# A nanobody against a charged helix, loop and strand

A surface rich in glutamate, lysine and arginine is awkward to grip. Its charged groups are comfortable in water, so a binder that covers them must replace the hydrogen bonds they lose. Our target, a thiamine-binding protein domain-containing protein from Nitrososphaera, presents such a site. All structures and binding effects here are computed predictions, not measurements.

Target sequence: MAVHAEISVIPVTGSTSMGREVALAFDAIRETKGVKATLTALGTQIEAEDISAVLAAIKAAHAAVKKAGTARIISSVKIDERLDKDQSLEAKVRSVKKRLA

Starting nanobody: DVQLVESGGGLVQPGGSLRLSCAASGFTFSDYNMGWFRQAPGKEREFIGAIGARTGIASYAVSEKGRFTISRDNSKNTLYLQMNSLRPEDTAVYYCAALKPTGGYIDRPSEYDYWGQGTLVTVSS

The two are predicted to dock like this:
Amino acid sequence: MAVHAEISVIPVTGSTSMGREVALAFDAIRETKGVKATLTALGTQIEAEDISAVLAAIKAAHAAVKKAGTARIISSVKIDERLDKDQSLEAKVRSVKKRLA
Amino acid sequence: DVQLVESGGGLVQPGGSLRLSCAASGFTFSDYNMGWFRQAPGKEREFIGAIGARTGIASYAVSEKGRFTISRDNSKNTLYLQMNSLRPEDTAVYYCAALKPTGGYIDRPSEYDYWGQGTLVTVSS
């Protein structure tokens, strides 16, 4: 069963620019086994084979940003497990689009 | 001309060690995630592990953790697989593969853009 998630990683720095840290987090996520990662305007969407892969990707994102010298990291994570049906993130969007007038 | 050429395969006794190399040419090696896969006769190609282009961090199949180590040397365009504590069930053709980092699954063979020809590893008394 596929697990879907969305993560927004907010490094706490002295700068309003976070592009570097977001890129490091995204690279760490997409280089984690068992996940498919898509960068979005507000974060990273994750499709994974199980919840363990999602958690590994989140851990990798924090580790990468921490390694870059960030003193404090705050992240928001939404995890969506549908236990009665397999569906990709692209299929979720297609399903909604089919219902739009 | 993209080429991936595995070497270092051969016959080894159970409990032994073997180091495989994968020489890459025809693409910017440092931009690609690199993976190792293997295929025993009559079985599907199995993910062993991969090492990230950007992070340089290796991820492994659960069954291989602790015995195998993946590394890369971007200055030599070479990927390595160190295999320790080898068992007869490790007998297979070993493949290296390259994946342009687009966000797809690094542990799925269907995601990979380029493949080597493979090197045979036989673990037997």

Numbering is sequential along each chain and follows no antibody scheme. The nanobody's CDR2 loop meets the target helix around Glu31, while CDR3 reaches across the target's Lys33 loop to the neighbouring strands. Each candidate is made from the best design so far, called the parent.

## The helix end and adjoining loop

We begin with binder Gly52 to Asn and Pro101 to Asp. Gly52, in CDR2, only brushes target Glu31, while the backbone of Pro101, in CDR3, hydrogen-bonds to target Arg30. By prediction, this mutant should bind far less avidly than the parent. No reliable complex emerges, so contacts cannot tell us why.

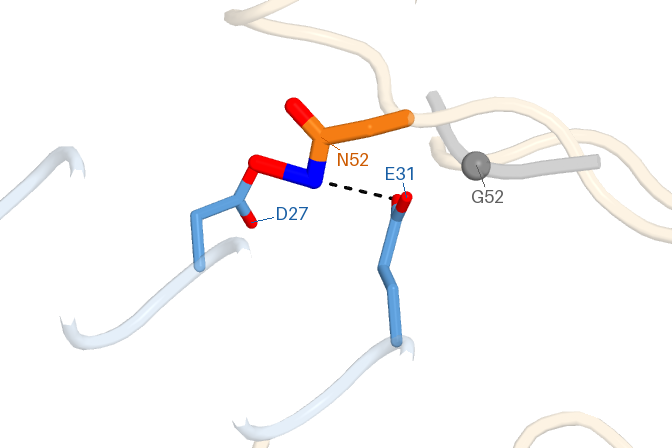
Binder Gly52 to Asn near target Asp27 and Glu31, with the old side chain gray, the new one orange and target residues blue. Here and below, any dashes link polar atoms that lie close in one sampled model; the text counts only contacts that most of the models share.

Next come Asn33 to Asp in CDR1 and Ser59 to Met in CDR2. Both original residues graze target Glu31, and Ser59 also grazes target Lys33. Per the model, the pair probably lowers affinity. Asp33 forms a salt bridge with target Arg30 and Met59 rests on Lys33, but Asp33 also sits near Glu31, which loses its bonds to the backbone of binder Ala53 and Arg54. Repulsion may outweigh the gains.

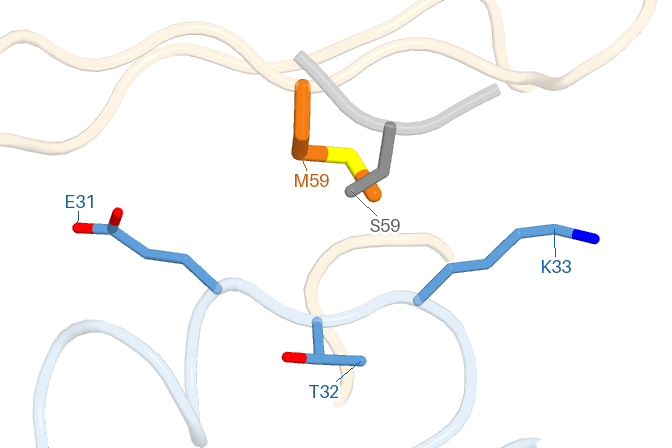
Binder Ser59 to Met beside target Glu31, Thr32 and Lys33.

Pro101 to Leu and Asp107 to Ile both alter CDR3. Pro101 bonds to target Arg30, and Asp107 lies against target Lys33 while bonding to the target backbone at Gly34. Relative to the parent, this candidate is predicted to bind much worse. It has no dependable pose, though isoleucine's inability to make a side-chain hydrogen bond is a plausible cause.

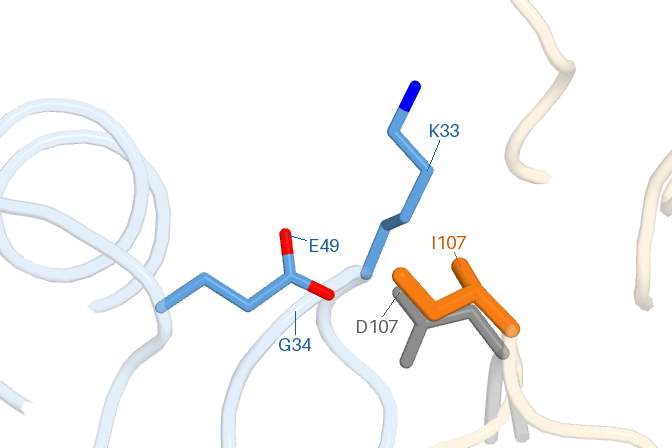
Binder Asp107 to Ile near target Lys33, Gly34 and Glu49.

Now consider Tyr105 to His with Ile106 to Asp, also in CDR3. Tyr105 covers target Gly34, Val35 and Lys36 and hydrogen-bonds to target Glu47, while Ile106 lies on target Glu31, Thr32 and Lys33. The model expects binding to fall sharply. It finds no convincing arrangement, perhaps because a carboxylate would sit beside Glu31.

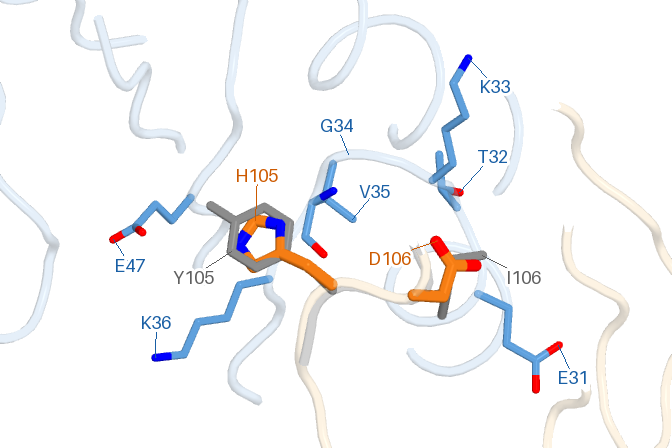
Binder Tyr105 to His and Ile106 to Asp, overlaid on the parent's pose near target Glu31 through Lys36 and Glu47.

Ile106 to Leu revisits that contact with target Glu31 through Lys33, and Arg108 to Gln replaces a CDR3 residue salt-bridged to target Glu49. The modelled mutant should bind much as the parent does, and is not kept. Leu106 touches only Glu31, Gln108 hydrogen-bonds to Glu49, and binder Asp107 loses its bond to target Gly34. The salt bridge appears dispensable.

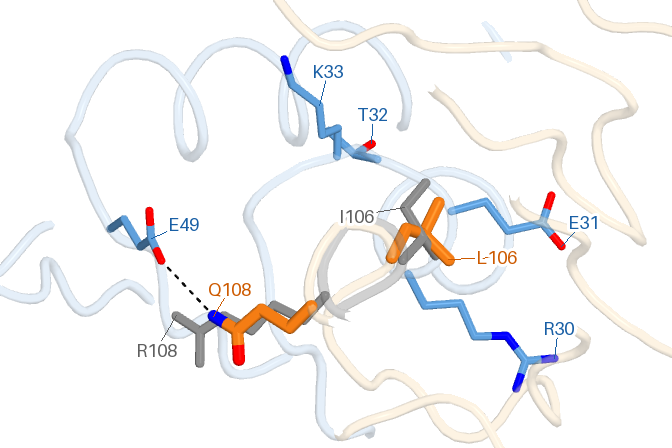
Binder Ile106 to Leu and Arg108 to Gln with target Arg30 through Lys33 and Glu49.

Asn33 to Lys and Gly52 to Arg put positive charges at two binder positions that skim target Glu31. Per the model, they probably lower affinity greatly. No trustworthy pose results. Opposite charge is evidently not enough, and there may be little room where the glycine sits.

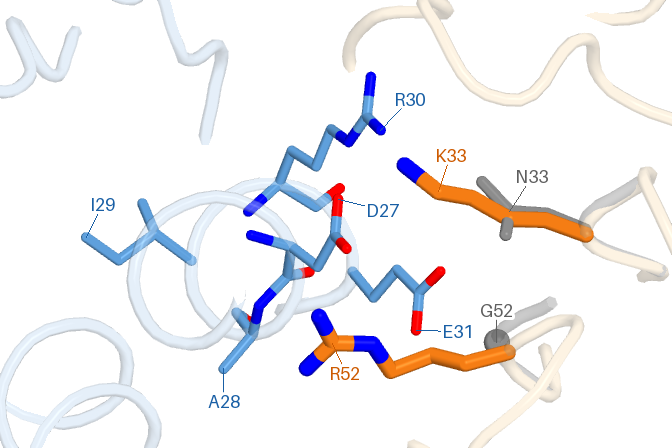
Binder Gly52 to Arg and Asn33 to Lys, overlaid on the parent's pose beside target Asp27 through Glu31.

## Between the helix and the strands

Arg54 to Lys accompanies Tyr105 to Leu. Binder Arg54 leans on target Asp27 and Glu31, bonding to the latter through its backbone, and Tyr105 spans target Gly34 through Lys36 and Glu47. Relative to the parent, predicted binding is about the same, so the parent stays. Lys54 preserves the arginine's contacts. Leu105 meets target Met1, Gly34 and Val35, and this packing may offset the lost bonds to Glu47.

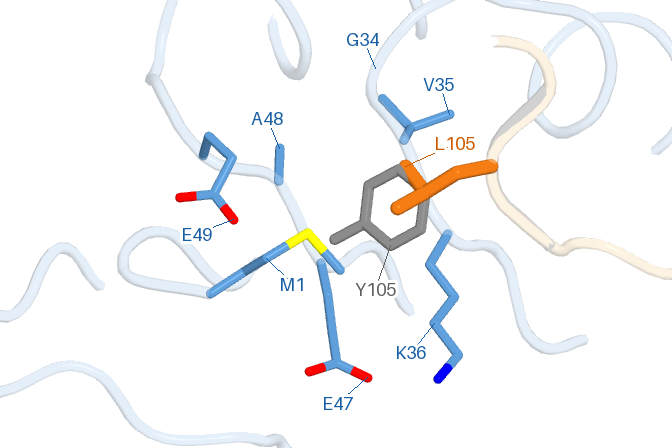
Binder Tyr105 to Leu among target Met1, Gly34 through Lys36 and Glu47 through Glu49.

Ser59 to Tyr and Pro101 to Tyr add rings where the binder lightly touches target Glu31 and Lys33 and bonds to target Arg30, respectively. The model expects binding to hold, and neither is adopted. Tyr59 covers target Glu31 through Lys33 and hydrogen-bonds to Thr32, while Tyr101 rests on Arg30. The backbone bond between binder Gly103 and target Ala37 disappears, so gains and losses may cancel.

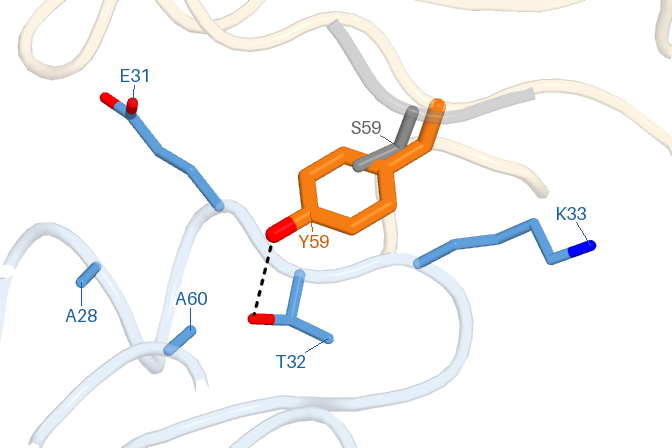
Binder Ser59 to Tyr near target Ala28, Glu31, Thr32, Lys33 and Ala60.

Gly52 to Asp and Gly103 to Asn replace two binder glycines, one grazing target Glu31 and the other paired backbone to backbone with target Ala37. This mutant is expected to bind far less avidly than the parent. The model cannot place it reliably. Glycine permits close approaches and unusual backbone angles, which either position may need.

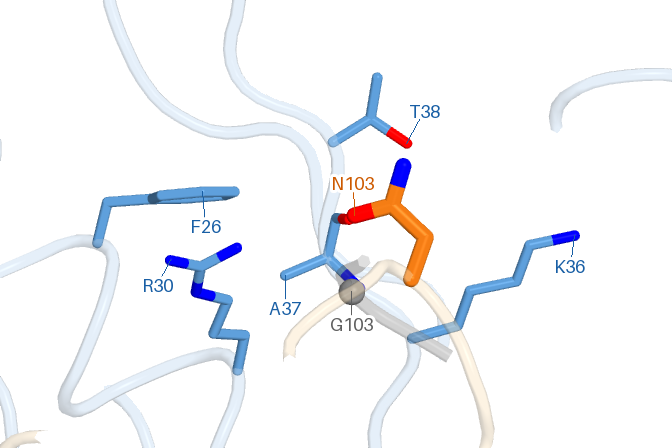
Binder Gly103 to Asn, overlaid on the parent's pose near target Phe26, Arg30 and Lys36 through Thr38.

Ser59 to Arg and Gly103 to Arg alter the binder residues that skim target Glu31 and Lys33 and bond to target Ala37. Per the model, affinity probably drops steeply. There is no credible complex to inspect, but nearby target Lys33 and Arg30 could repel the added charges.

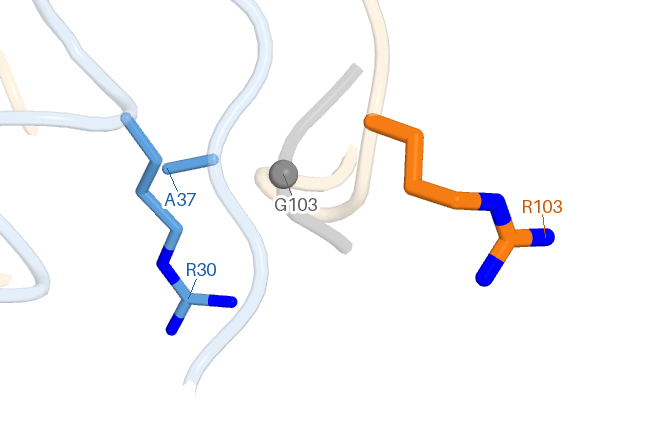
Binder Gly103 to Arg beside target Arg30 and Ala37.

Pro101 to Leu now comes with Asp113 to Asn in CDR3. Pro101 has its backbone bond to target Arg30, and Asp113 makes no lasting contact. Relative to the parent, this candidate is predicted to bind better, and it becomes the new parent. Leu101 keeps the bond and also packs against Arg30, while Asn113 remains uninvolved. The packing may help, as may removing a negative charge, but the effects are not separated. Asp107 to Ile now looks the likelier culprit in the earlier Leu101 pairing.

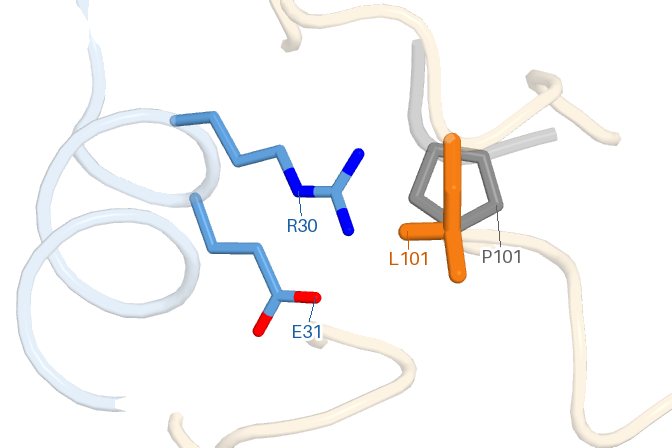
Binder Pro101 to Leu beside target Arg30 and Glu31.

## Target Glu31 and the strand edge

Thr55 to Ser is paired with Ile106 to Pro. Thr55, in CDR2, touches target Ala28 and holds target Glu31 through both backbone and hydroxyl, while Ile106 covers target Glu31 through Lys33. The model expects binding to fall a long way. No clear pose survives. Both substitutions remove nonpolar bulk, and proline may also distort CDR3.

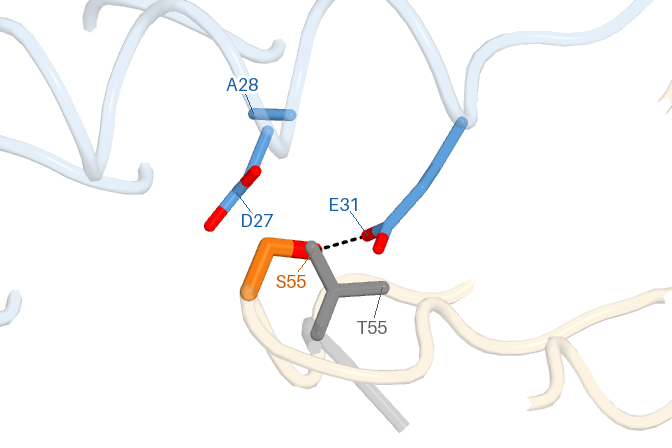
Binder Thr55 to Ser near target Asp27, Ala28 and Glu31.

Gly104 to Phe and Arg108 to Lys change lightly engaged CDR3 positions. Gly104 skims target Arg30, Val35 and Lys36, and in this parent Arg108 only brushes target Glu49. By prediction, the mutant should bind much less avidly. Phe104 packs against Lys36, Lys108 stays marginal, and binder Gly103 loses its bond to target Ala37. The ring may displace the loop, though these contacts hardly explain so large a loss.

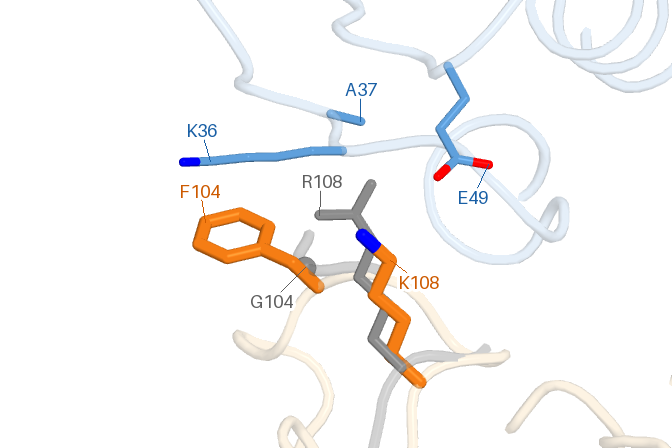
Binder Gly104 to Phe and Arg108 to Lys with target Lys36, Ala37 and Glu49.

Gly52 to Tyr and Ser59 to Asn enlarge two CDR2 residues at the fringe of target Glu31, with Ser59 also near target Lys33. Per the model, they probably lower affinity severely. Tyr52 packs against Glu31 and bonds to the Lys33 backbone, Asn59 touches Lys33, and binder Glu111 gains a salt bridge to target Lys36. However, framework residues Phe47 and Tyr60 release Lys33, suggesting that the new contacts come from a less favorable seating.

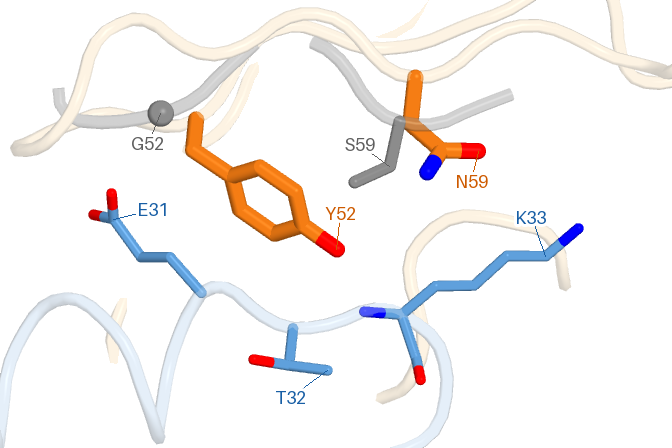
Binder Gly52 to Tyr and Ser59 to Asn beside target Glu31, Thr32 and Lys33.

Asn33 to Met and Gly52 to Leu bring nonpolar side chains to binder positions that scarcely reach target Glu31. Relative to the parent, predicted binding is far worse. The pose is unresolved, but similar results with such varied chemistry at position 52 suggest a problem of space or backbone shape.

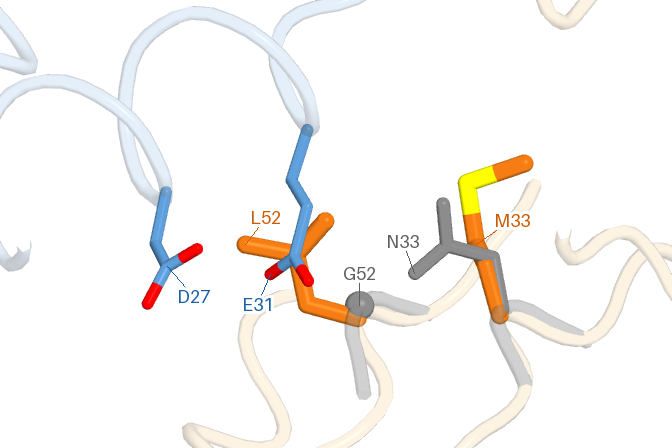
Binder Gly52 to Leu and Asn33 to Met, overlaid on the parent's pose near target Asp27 and Glu31.

Gly103 to Leu and Tyr105 to Val alter the binder residues that bond to target Ala37 and Glu47, with Tyr105 also covering target Gly34 through Lys36. The model expects binding to fall heavily. Leu103 finds no stable contact, and Val105 keeps that cover and reaches target Met1 but loses Glu47. Since leucine is tolerated at 105, losing the glycine seems the likelier cause.

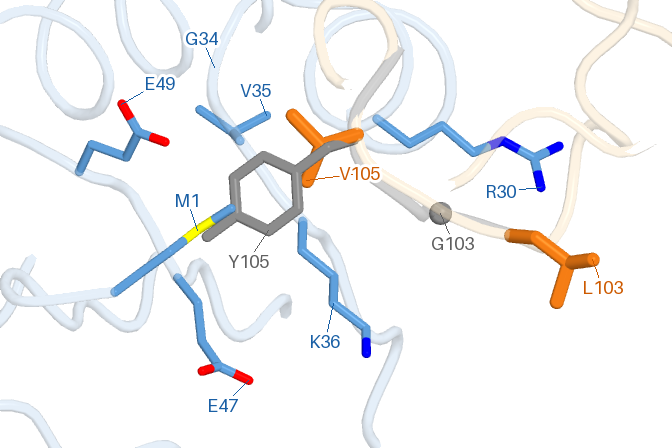
Binder Tyr105 to Val and Gly103 to Leu with target Met1, Arg30, Gly34 through Lys36, Glu47 and Glu49.

## Target Arg30 and the acidic side chains

Gly56 to Asn changes a CDR2 residue that grazes target Glu31, and Leu101 to Ile reshapes the side chain lying on target Arg30. The modelled mutant should bind about as the parent does, and is set aside. Asn56 remains peripheral, and Ile101 keeps both packing and backbone bond, which may explain the tie. The bond from binder Gly103 to target Ala37 is lost without evident cost.

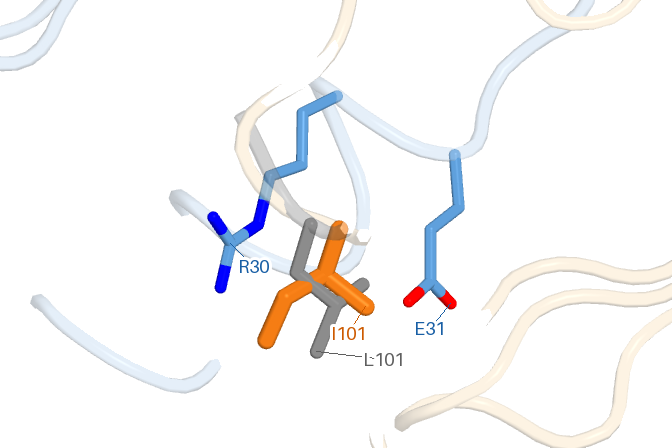
Binder Leu101 to Ile beside target Arg30 and Glu31.

Arg54 to Asn comes with Tyr105 to Phe. Here binder Arg54 rests on target Asp27, near the like-charged Arg30, and bonds to Glu31, while Tyr105 covers target Gly34 through Lys36 and bonds to Glu47. Per the model, the pair probably lowers affinity. Asn54 adds a bond to Glu31, but Phe105 loses Glu47 and binder Asp107 releases Gly34. The missing hydroxyl may matter when, unlike with leucine, no contact with target Met1 compensates. Losing positive charge near Asp27 could also contribute.

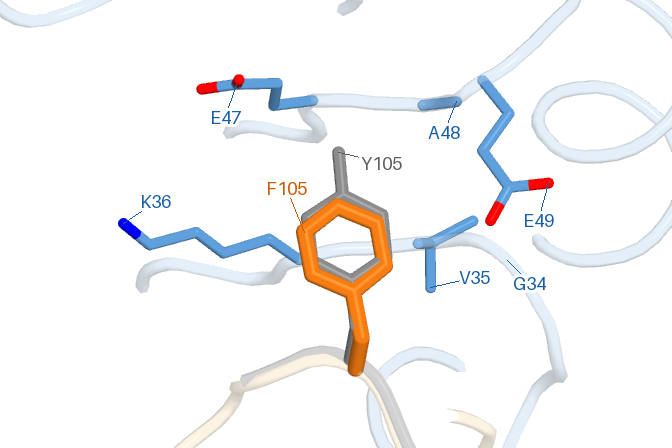
Binder Tyr105 to Phe near target Gly34 through Lys36 and Glu47 through Glu49.

Thr55 to Leu accompanies Asp107 to Asn. Binder Thr55 touches target Ala28 and bonds to Glu31, while binder Asp107 contacts target Lys33 and Gly34, close to the like-charged Glu49. Relative to the parent, this candidate is predicted to bind better, and both substitutions are kept. Leu55 gives up the hydroxyl bond but extends its packing to target Asp27, and the backbones of binder Gly56 and Ile57 gain bonds to Glu31. Asn107 retains the old contacts and hydrogen-bonds to Glu49. Closer helix packing and relieved repulsion are both plausible contributors.

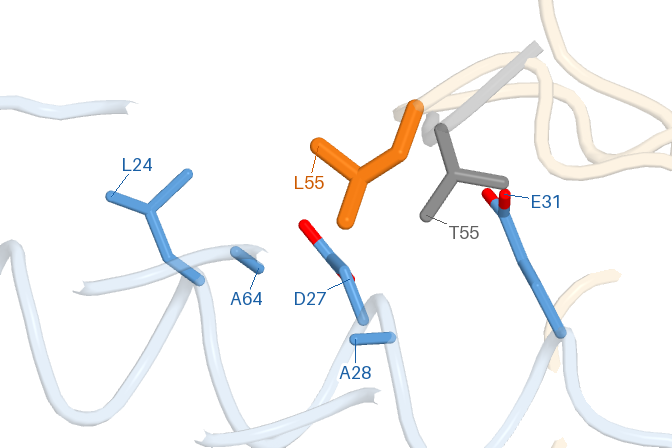
Binder Thr55 to Leu among target Leu24, Asp27, Ala28, Glu31 and Ala64.

## The whole interface

The best predicted design carries Thr55 to Leu, Pro101 to Leu, Asp107 to Asn and Asp113 to Asn.

Final sequence: DVQLVESGGGLVQPGGSLRLSCAASGFTFSDYNMGWFRQAPGKEREFIGAIGARLGIASYAVSEKGRFTISRDNSKNTLYLQMNSLRPEDTAVYYCAALKLTGGYINRPSEYNYWGQGTLVTVSS

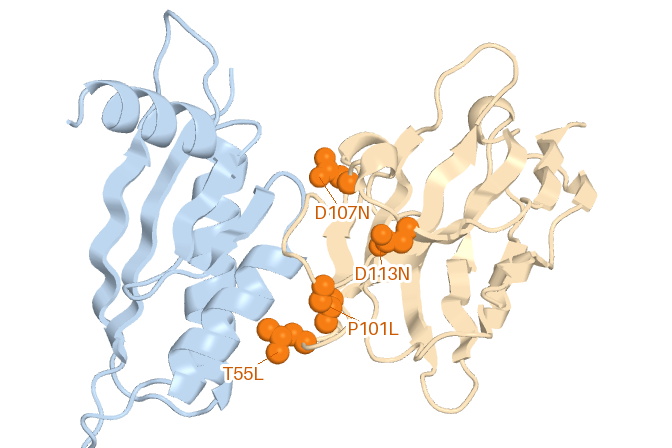
The final complex, with the target pale blue, the binder pale orange and side chains that differ from the start as orange spheres.

The predictions favor a binder that surrounds target Glu31 with backbone hydrogen bonds from CDR2 positions 53 to 57 and keeps framework Tyr60 bonded to target Lys33. Nonpolar side chains suit binder positions 55, 101 and 106, probably because even charged target residues offer carbon chains to pack against. A neutral hydrogen-bonding side chain suits 107, beside target Glu49. Tyrosine at 105 links the target's loop and strands, although leucine appears acceptable, and either arginine or lysine serves at 54.

Because substitutions come in pairs, these preferences remain inferences. The most consistent warning is against replacing binder Gly52 or Gly103, with more limited evidence for Gly104. The predictions also disfavor new acids beside target Glu31, proline at 106 and isoleucine at 107. They favor added packing and polar contacts where the existing loop shapes can accommodate them.